The target was an EF hand family protein from Trichomonas vaginalis; the sequence shown may be one domain of it.

Target sequence: MGNEQSLEVSSKEYQALVEQTHFNKEEVAKLYSTFKDISATHIDDGKIDFEEFFKMLGFTNRGFAQKVFDAFDTSPDKVIDFQEFVTGLSHVCNRATLEEKAKFVFNVYDADKSGQISKDELKDVMLQSLGENSSIKLPPQVLDKIINDTFKKMDLDGNGEISLDEFIASAKQNPSILNCVSVDVNKIFQ

Starting binder, 63 residues: SEELKRYYREFVEEWEKYEREFFRKYPDGLPVFGKEEYRFARFVSEEVAKAFRELIEEEEAQQ

Predicted starting complex, target first:
Amino acid sequence: MGNEQSLEVSSKEYQALVEQTHFNKEEVAKLYSTFKDISATHIDDGKIDFEEFFKMLGFTNRGFAQKVFDAFDTSPDKVIDFQEFVTGLSHVCNRATLEEKAKFVFNVYDADKSGQISKDELKDVMLQSLGENSSIKLPPQVLDKIINDTFKKMDLDGNGEISLDEFIASAKQNPSILNCVSVDVNKIFQ
Amino acid sequence: SEELKRYYREFVEEWEKYEREFFRKYPDGLPVFGKEEYRFARFVSEEVAKAFRELIEEEEAQQ
């Protein structure tokens, strides 16, 4: 009856995810069904790679999607297991608090996991957001102005980097900076 | 400078092309993240346009 490779989530794992995330048991089961369908289209090891993640979540921008994928993937193996998938969605869905979402988005920016967002990291995310197929070329002085103006607004202690606390404070003032990873739960379960 | 103004015009043209292509692919029923990707890209594009205008104004004020 079961699969050759167990991709199924035990009753105990479902209960843990329900307790740890913003999803109920029925929603976790639907997420598992979706996850299993996607993981079976490639290597059937119970994990999804970047391409599967990109298609499943409906990204259109690969560079940006890669940054989001890396924030979901807590291991260096470049694949996401079901627990990472559900937990990640819980942090960025419309049921998440602003602080939860901001913490996750902070990790999207903080590529080297330094605990601070540098000017280079901010610059990279902004450029990636403008689309991978774009011929947009920005002069250095334009980029420098945007980055410096943004840091004046966010870098409250003026040290040239944005801390998590500064990022959360900025997100409270302008939630639009969190839109890059905002997920509507209703769209997931349609 | 004329170079900066040229870059600004090119940016506006490329952004408008991207925007038309995006909505042509997803006229309705956007994927889960697609709509939010666009909202953030639009936010960034508006900040870029603002930076261009301010730099051009600063250059003209210094002449």
């Amino acid at each position: 009856m079961g699969n050759e490779q167990s991709l199924e989530v035990s009753s105990k794992e479902y209960q843990a995810l329900v307790e740890q995330t913003h999803f109920n048991k029925e929603e976790v089961a639907k997420l598992y069904s979706t996850f299993k369908d996607i993981s079976a289209t490639h290597i059937d090891d119970g994990k999804i790679d970047f391409e599967e993640f990109f298609k499943m979540l409906g990204f259109t921008n690969r560079g940006f999607a890669q940054k989001v994928f890396d924030a979901f993937d807590t291991s260096p193996d470049k694949v996401i297991d079901f627990q990472e998938f559900v937990t990640g969605l819980s942090h960025v869905c419309n049921r998440a608090t602003l602080e939860e979402k901001a913490k996750f988005v902070f990790n999207v920016y903080d590529a080297d996991k330094s605990g601070q967002i540098s000017k280079d990291e901010l610059k990279d995310v902004m450029l990636q957001s403008l689309g991978e197929n774009s011929s947009i070329k920005l002069p250095p002085q334009v980029l420098d102005k945007i980055i410096n103006d943004t840091f004046k607004k966010m870098d409250l202690d003026g040290n040239g980097e944005i801390s998590l606390d500064e990022f959360i404070a900025s997100a409270k003032q302008n939630p639009s900076i969190l839109n890059c990873v905002s997920v509507d739960v209703n769209k997931i379960f349609q | 400078s004329e170079e900066l103004k040229r870059y600004y015009r090119e940016f506006v043209e490329e952004w408008e092309k991207y925007e038309r292509e995006f909505f042509r692919k997803y006229p309705d029923g956007l994927p889960v993240f697609g709509k939010e990707e666009y909202r953030f890209a639009r936010f960034v594009s508006e900040e870029v346009a603002k930076a261009f205008r301010e730099l051009i104004e600063e250059e003209e004020a210094q002449q």

Every structure and every outcome described here was computed; none of these binders was made or tested, so all effects on binding are predictions.

The first round combined Phe11Trp/Pro31Tyr/Ala51Glu. In the starting binder, Phe11 on helix 1 packed against the target's Ile136 and Leu138, Pro31 in the loop between the helices lay on the target's Gly58, and Ala51 on helix 2 rested on the target's Lys145 and Ile146. Together the changes were predicted to be strongly harmful, and the parent was kept. The model gave no dependable placement for the variant, so its contacts could not be read and no single change could be blamed.

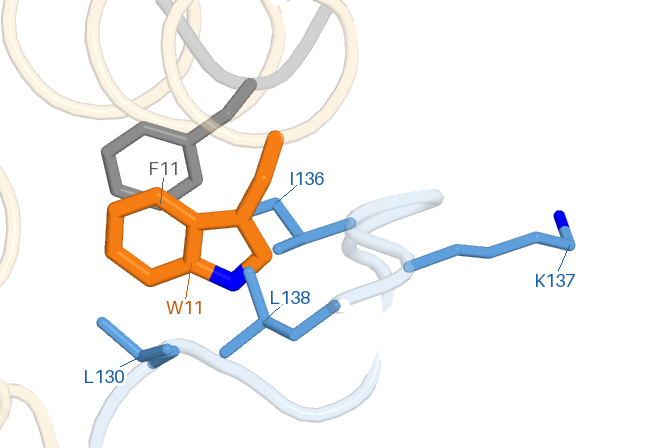
Close-up of Phe11Trp laid onto the earlier design's pose, with the old side chain in gray, the new one in orange and the target's Leu130, Ile136, Lys137 and Leu138 in blue. Each close-up shows one of several predicted models, with close polar atoms joined by dashes; only those that persist from model to model count as bonds in the text.

The next round tried Leu4Ala/Gly34Ala/Phe40Lys on the same parent. Leu4, on helix 1, made only slight contact with the target's Pro139, Gln141 and Val142. Gly34, at the start of helix 2, shared a backbone-to-backbone hydrogen bond with the target's Gly58. Phe40, further along that helix, packed against the target's Phe64, Val125, Ser129 and Cys180. Predicted binding was far weaker, and the parent stayed. Again no reliable pose emerged. A likely contributor was Lys40, which would bring a positive charge to a mostly nonpolar pocket, but the three changes were not separated.

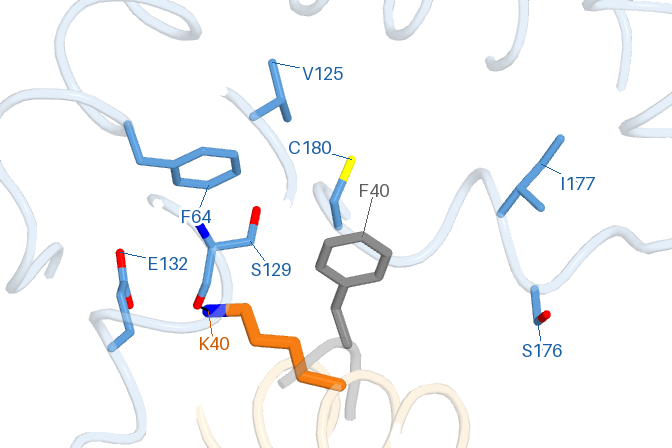
Close-up of Phe40Lys, with the target's Phe64, Val125, Ser129, Glu132, Ser176, Ile177 and Cys180.

Leu4Tyr/Phe11Ile/Glu37Val followed. Leu4 and Phe11 had the contacts already described. Glu37, on helix 2, packed against the target's Phe59, Thr60 and Asn61, and its side chain hydrogen-bonded to Thr60 and to the backbone of Thr60 and Asn61. The combination came out far behind in the prediction and was dropped, once more without a trustworthy pose. Valine cannot form the hydrogen bonds that glutamate made, which may explain part of the loss.

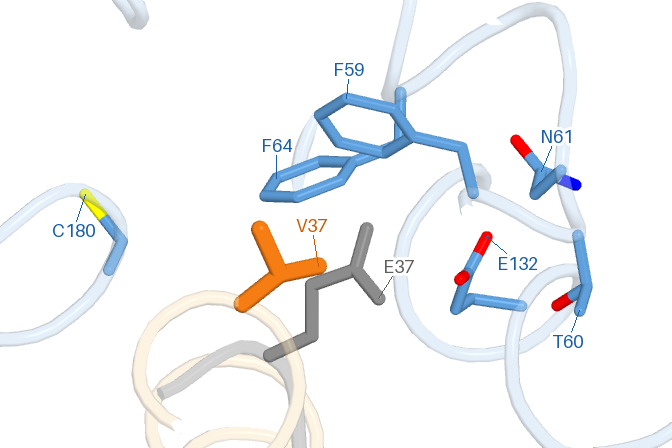
Close-up of Glu37Val, with the target's Phe59, Thr60, Asn61, Phe64, Glu132 and Cys180.

A single change, Glu36Met, came next. Glu36 sat on helix 2 and packed against the target's Ser182. The variant was predicted to bind more tightly, by a plain margin, and became the new parent. Met36 now packed on the target's Val92 and Val181, while the binder's Phe33 gained Phe72 and Leu89 but gave up its backbone hydrogen bond with Leu57 and its packing on Val181 and Val183. The probable reason is that a nonpolar side chain suits these nonpolar neighbors better than a charged one.

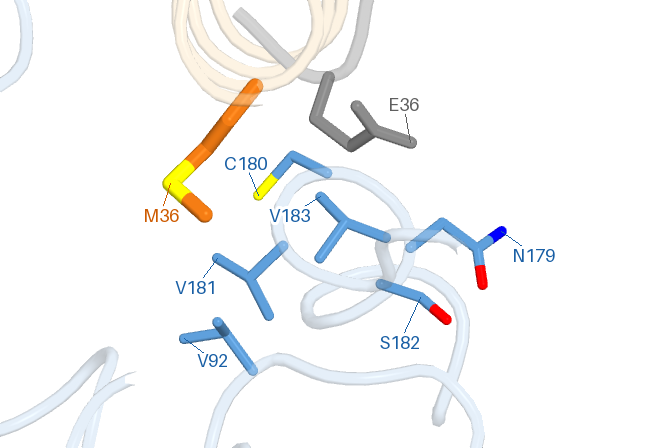
Close-up of Glu36Met, with the target's Val92, Asn179, Cys180, Val181, Ser182 and Val183.

With Met36 in place, the following round made Arg39Leu/Phe40Trp/Val48Ala, all on helix 2. Arg39 packed on the target's Cys180 and its side chain hydrogen-bonded to the backbone of Ser182. Phe40 touched the target's Phe64, Tyr109, Val125, Ser129 and Cys180, and Val48 touched Leu138 and Ile146. The trio came out plainly ahead in the prediction, and all three changes were carried forward. Leu39 kept Cys180 but lost the hydrogen bond, Ala48 kept only Leu138, and Trp40 held every earlier contact while adding Val105 and Val108. The larger aromatic ring probably filled more of the pocket, though the credit belongs to the set.

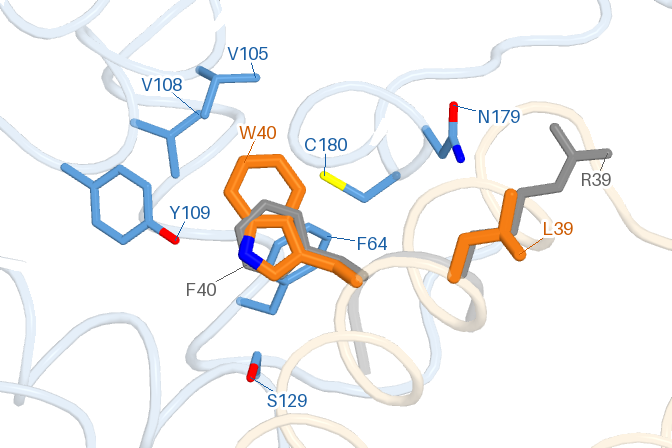
Close-up of Phe40Trp and Arg39Leu, with the target's Phe64, Val105, Val108, Tyr109, Ser129, Asn179 and Cys180.

Trp15Glu/Glu47Trp/Glu54Gln was then tried on this parent. Trp15, on helix 1, packed on the target's Ile136. Glu47, on helix 2, grazed Ile146, and Glu54, further along, formed a salt bridge with Lys145. The result was predicted to be strongly harmful, and the parent stood. Glu15 still lay on Ile136, and Trp47 gained packing on Met126, Ile146 and Thr150. Gln54 still touched Lys145, but being neutral it could not keep the salt bridge, one plausible cost among three untangled changes.

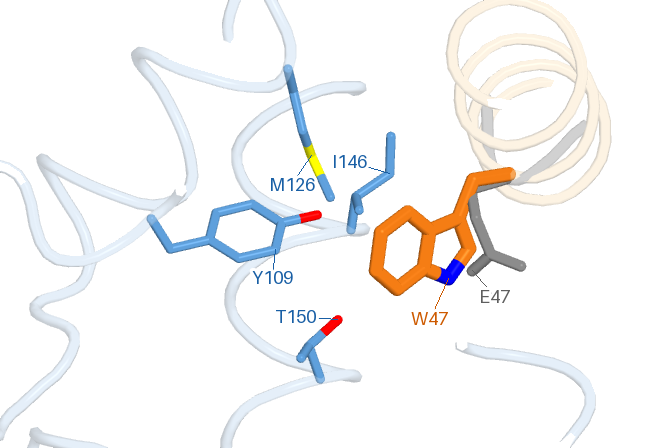
Close-up of Glu47Trp, with the target's Tyr109, Met126, Ile146 and Thr150.

The pair Glu14Gly/Val32Ser addressed two edges of the interface. Glu14, on helix 1, packed on the target's Ser135 and Ile136; Val32, at the start of helix 2, packed on Leu57 and Ile188. The pair was predicted to be harmless, neither gaining nor losing noticeably, and the parent was retained. Gly14 made a hydrogen bond to Ser135 through its own backbone, while Ser32 made only light contact with Val183, Asp184, Lys187 and Ile188. Both side chains thus appeared to contribute little.

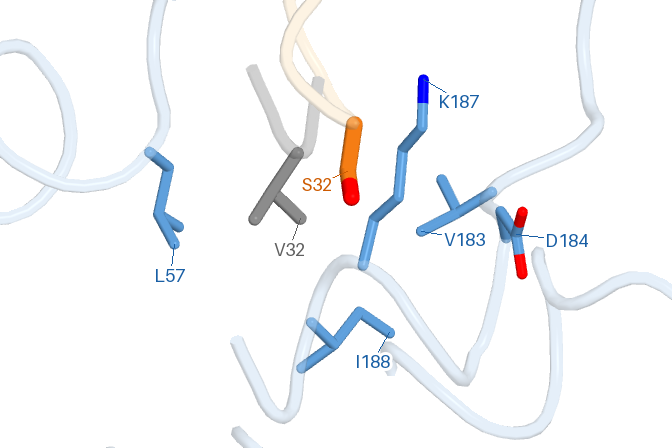
Close-up of Val32Ser, with the target's Leu57, Val183, Asp184, Lys187 and Ile188.

Leu4Asn/Phe33Lys/Leu55Ile came next. Leu4 brushed the target's Gln141 and Val142. Phe33, near the start of helix 2, packed on Leu57, Phe59, Phe72, Leu89 and Val183 and shared a backbone hydrogen bond with Leu57. Leu55, near the far end of that helix, packed on Gln141, Val142 and Lys145. Predicted binding was much weaker, and the changes were discarded. Ile55 kept all its contacts, but Lys33 kept only Leu57. A charged lysine is a poor match for the nonpolar group that Phe33 had touched, so it is the likeliest culprit, though not an isolated one.

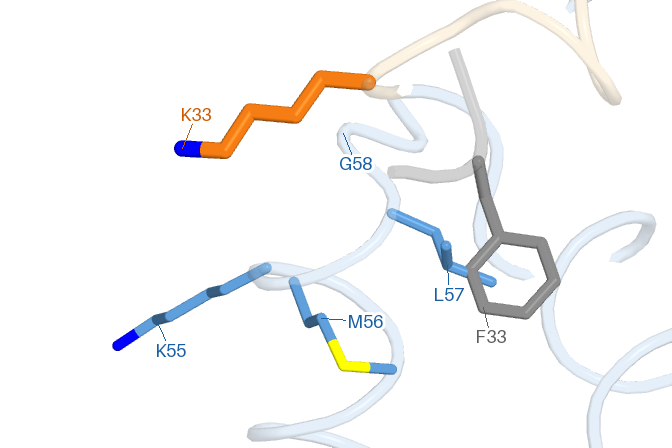
Close-up of Phe33Lys, the old binder laid onto the new pose, with the target's Lys55, Met56, Leu57 and Gly58.

Two helix 1 positions changed in Tyr7Glu/Trp15Phe. Tyr7 packed on the target's Pro139, and Trp15 on Ile136. The pair was predicted to bind more tightly, again by a plain margin, and both changes joined the parent. Glu7 still packed on Pro139 and Phe15 still packed on Ile136. Elsewhere, the binder's Tyr26 gained a side-chain hydrogen bond to the backbone of Gly58, and Glu47 gained packing on Ile146, while Phe33 lost its backbone hydrogen bond with Leu57. These mixed shifts do not clearly explain the gain.

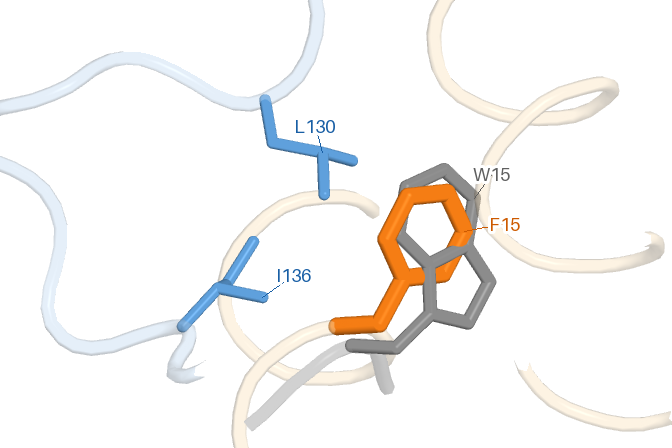
Close-up of Trp15Phe, with the target's Leu130 and Ile136.

On the updated parent, Glu14Gly and Val32Ser returned with a third change, as Glu14Gly/Val32Ser/Ser45Ala. Glu14 packed on the target's Ser135 and Ile136, Val32 on Val183 and Ile188, and Ser45, on helix 2, had no steady contact with the target. The prediction barely moved, and the parent was kept. Gly14 again hydrogen-bonded to Ser135 through its backbone, Ser32 kept Val183 only, and Ala45 touched nothing steadily. Little was lost, consistent with positions at the margin.

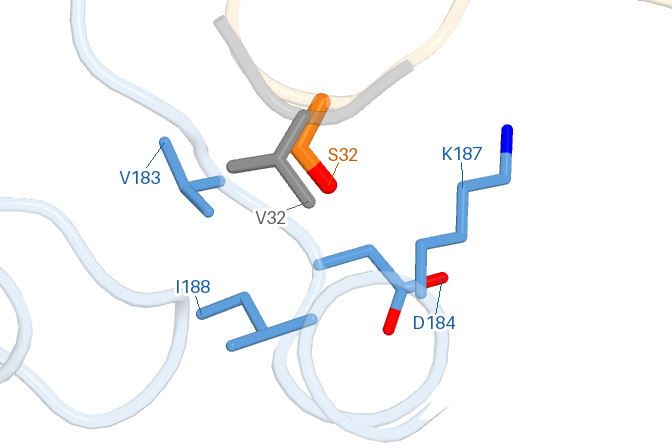
Close-up of Val32Ser, with the target's Val183, Asp184, Lys187 and Ile188.

Glu14Phe/Glu37Trp/Ala48Tyr placed three aromatic residues at once. Glu14 had the contacts just given; Glu37 packed on the target's Phe59, Thr60, Asn61 and Phe64 and kept its hydrogen bonds to Thr60 and Asn61; Ala48 only skimmed Leu138, Val142 and Ile146. The variant came out far behind in the prediction and was rejected. Phe14 kept Ile136, and Tyr48 packed on five target residues: Met126, Leu130, Leu138, Val142 and Ile146. Trp37, however, lost Thr60 and all of the hydrogen bonds, a probable reason that the added packing did not help.

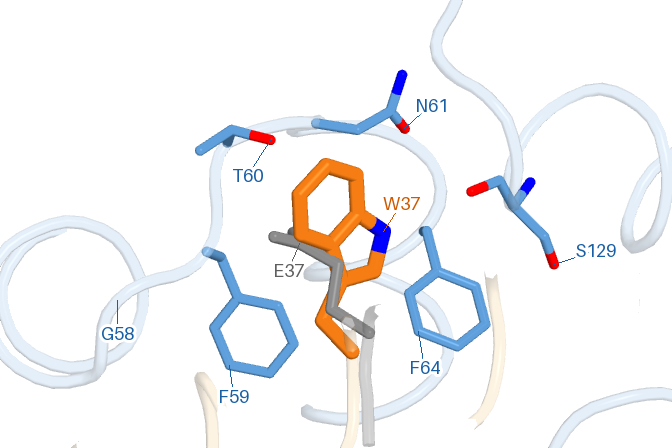
Close-up of Glu37Trp, with the target's Gly58, Phe59, Thr60, Asn61, Phe64 and Ser129.

Ser1Val/Lys17Arg involved two binder residues, one at the chain's start and one on helix 1, that had no steady contact with the target. The pair was predicted to be harmless, with no real change, and was not adopted. Val1 still touched nothing steadily, and Arg17 only grazed Ser135. Arginine keeps lysine's positive charge, so a small effect is unsurprising.

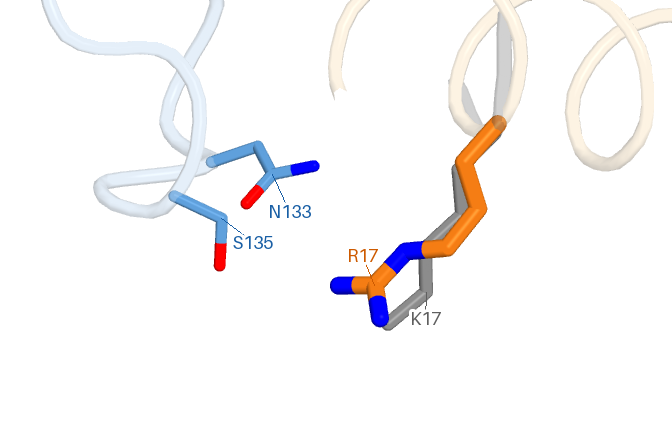
Close-up of Lys17Arg, with the target's Asn133 and Ser135.

Glu7Leu/Ala51Leu came next. Glu7 packed on the target's Pro139 and Ala51 on Lys145. Predicted binding was far weaker, and the parent remained. Yet Leu7 still packed on Pro139, and Leu51 touched both Lys145 and Ile146. The local contacts therefore do not account for the drop, nor do they show which leucine was responsible.

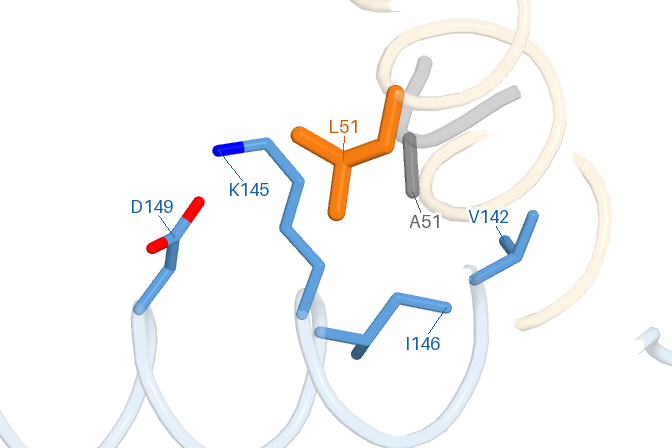
Close-up of Ala51Leu, with the target's Val142, Lys145, Ile146 and Asp149.

Glu3Lys/Val32Ser/Gly34Ala mixed one residue away from the target with two at the start of helix 2. Glu3 had no steady contact, Val32 packed on the target's Val183 and Ile188, and Gly34 lightly touched Leu57 and Gly58. The trio was predicted to be harmless, and the parent did not change. Ser32 kept Val183 and its side chain hydrogen-bonded to the backbone of Asp184, which may have offset the lost Ile188 contact. Ala34 touched the same two residues as before, and Lys3 touched none.

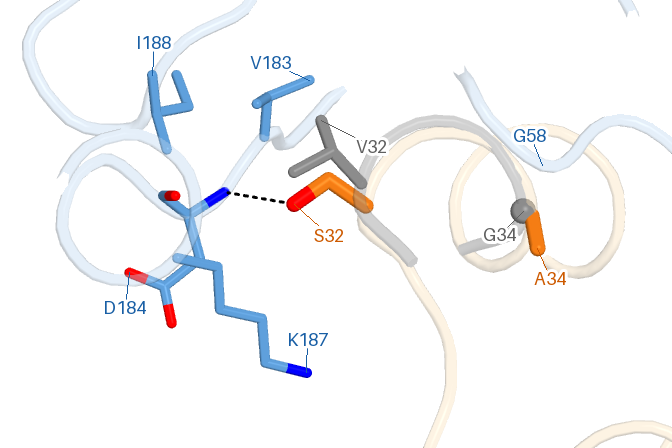
Close-up of Val32Ser and Gly34Ala, with the target's Gly58, Val183, Asp184, Lys187 and Ile188.

Lys17Arg was also tried alone, again from a residue without steady target contact. Predicted binding was essentially unchanged, and the parent was kept. Arg17 found no steady contact either, which fits the flat result.

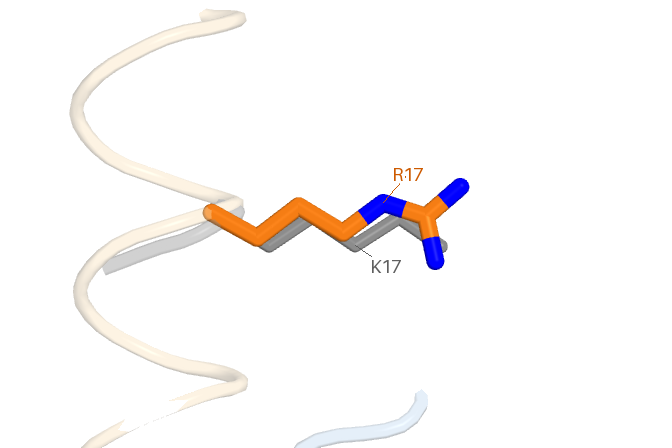
Close-up of Lys17Arg, where no target residue is close enough to be drawn.

The best design was therefore the one reached with Tyr7Glu/Trp15Phe, which also carried Glu36Met, Arg39Leu, Phe40Trp and Val48Ala. It was predicted to bind far more tightly than the starting binder.

Final binder: SEELKREYREFVEEFEKYEREFFRKYPDGLPVFGKMEYLWARFVSEEAAKAFRELIEEEEAQQ

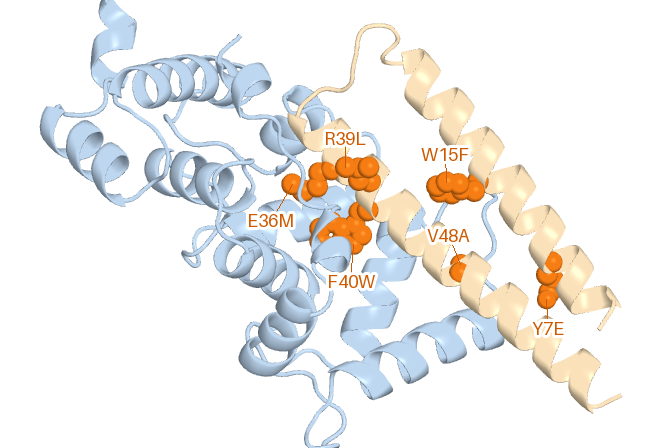
The whole final complex, with the target in pale blue, the binder in pale orange and the side chains that differ from the start as orange spheres.

Taken together, the predictions favor a binder whose second helix carries most of the interface. Position 40 wants a large aromatic side chain among the target's Phe64, Val105, Val108, Tyr109 and Val125; lysine there came only in a losing set. Position 33 appears to want phenylalanine, and position 36 a nonpolar residue such as methionine, the one gain traced to a single change. Position 37 is best left as glutamate, since both replacements fell within strongly harmful sets and the modelled hydrogen bonds to Thr60 and Asn61 are lost with tryptophan. Near the target's Lys145, acids at positions 54 and 58 make sense, although Glu54Gln was never tested alone and position 58 was never varied. On helix 1, phenylalanine at positions 11 and 15 suits the surface around Ile136, and glutamate at position 7 was part of a gain, while leucine there was part of a loss. Positions 14 and 32 tolerated glycine and serine, and position 17 accepted arginine, so these offer room for other needs. What the predictions advise against is lysine in the nonpolar pockets, giving up the hydrogen bonds of Glu37, and assuming that more contact always helps: bulkier residues at positions 47, 48 and 51 gained packing, yet each belonged to a set predicted to bind much more weakly.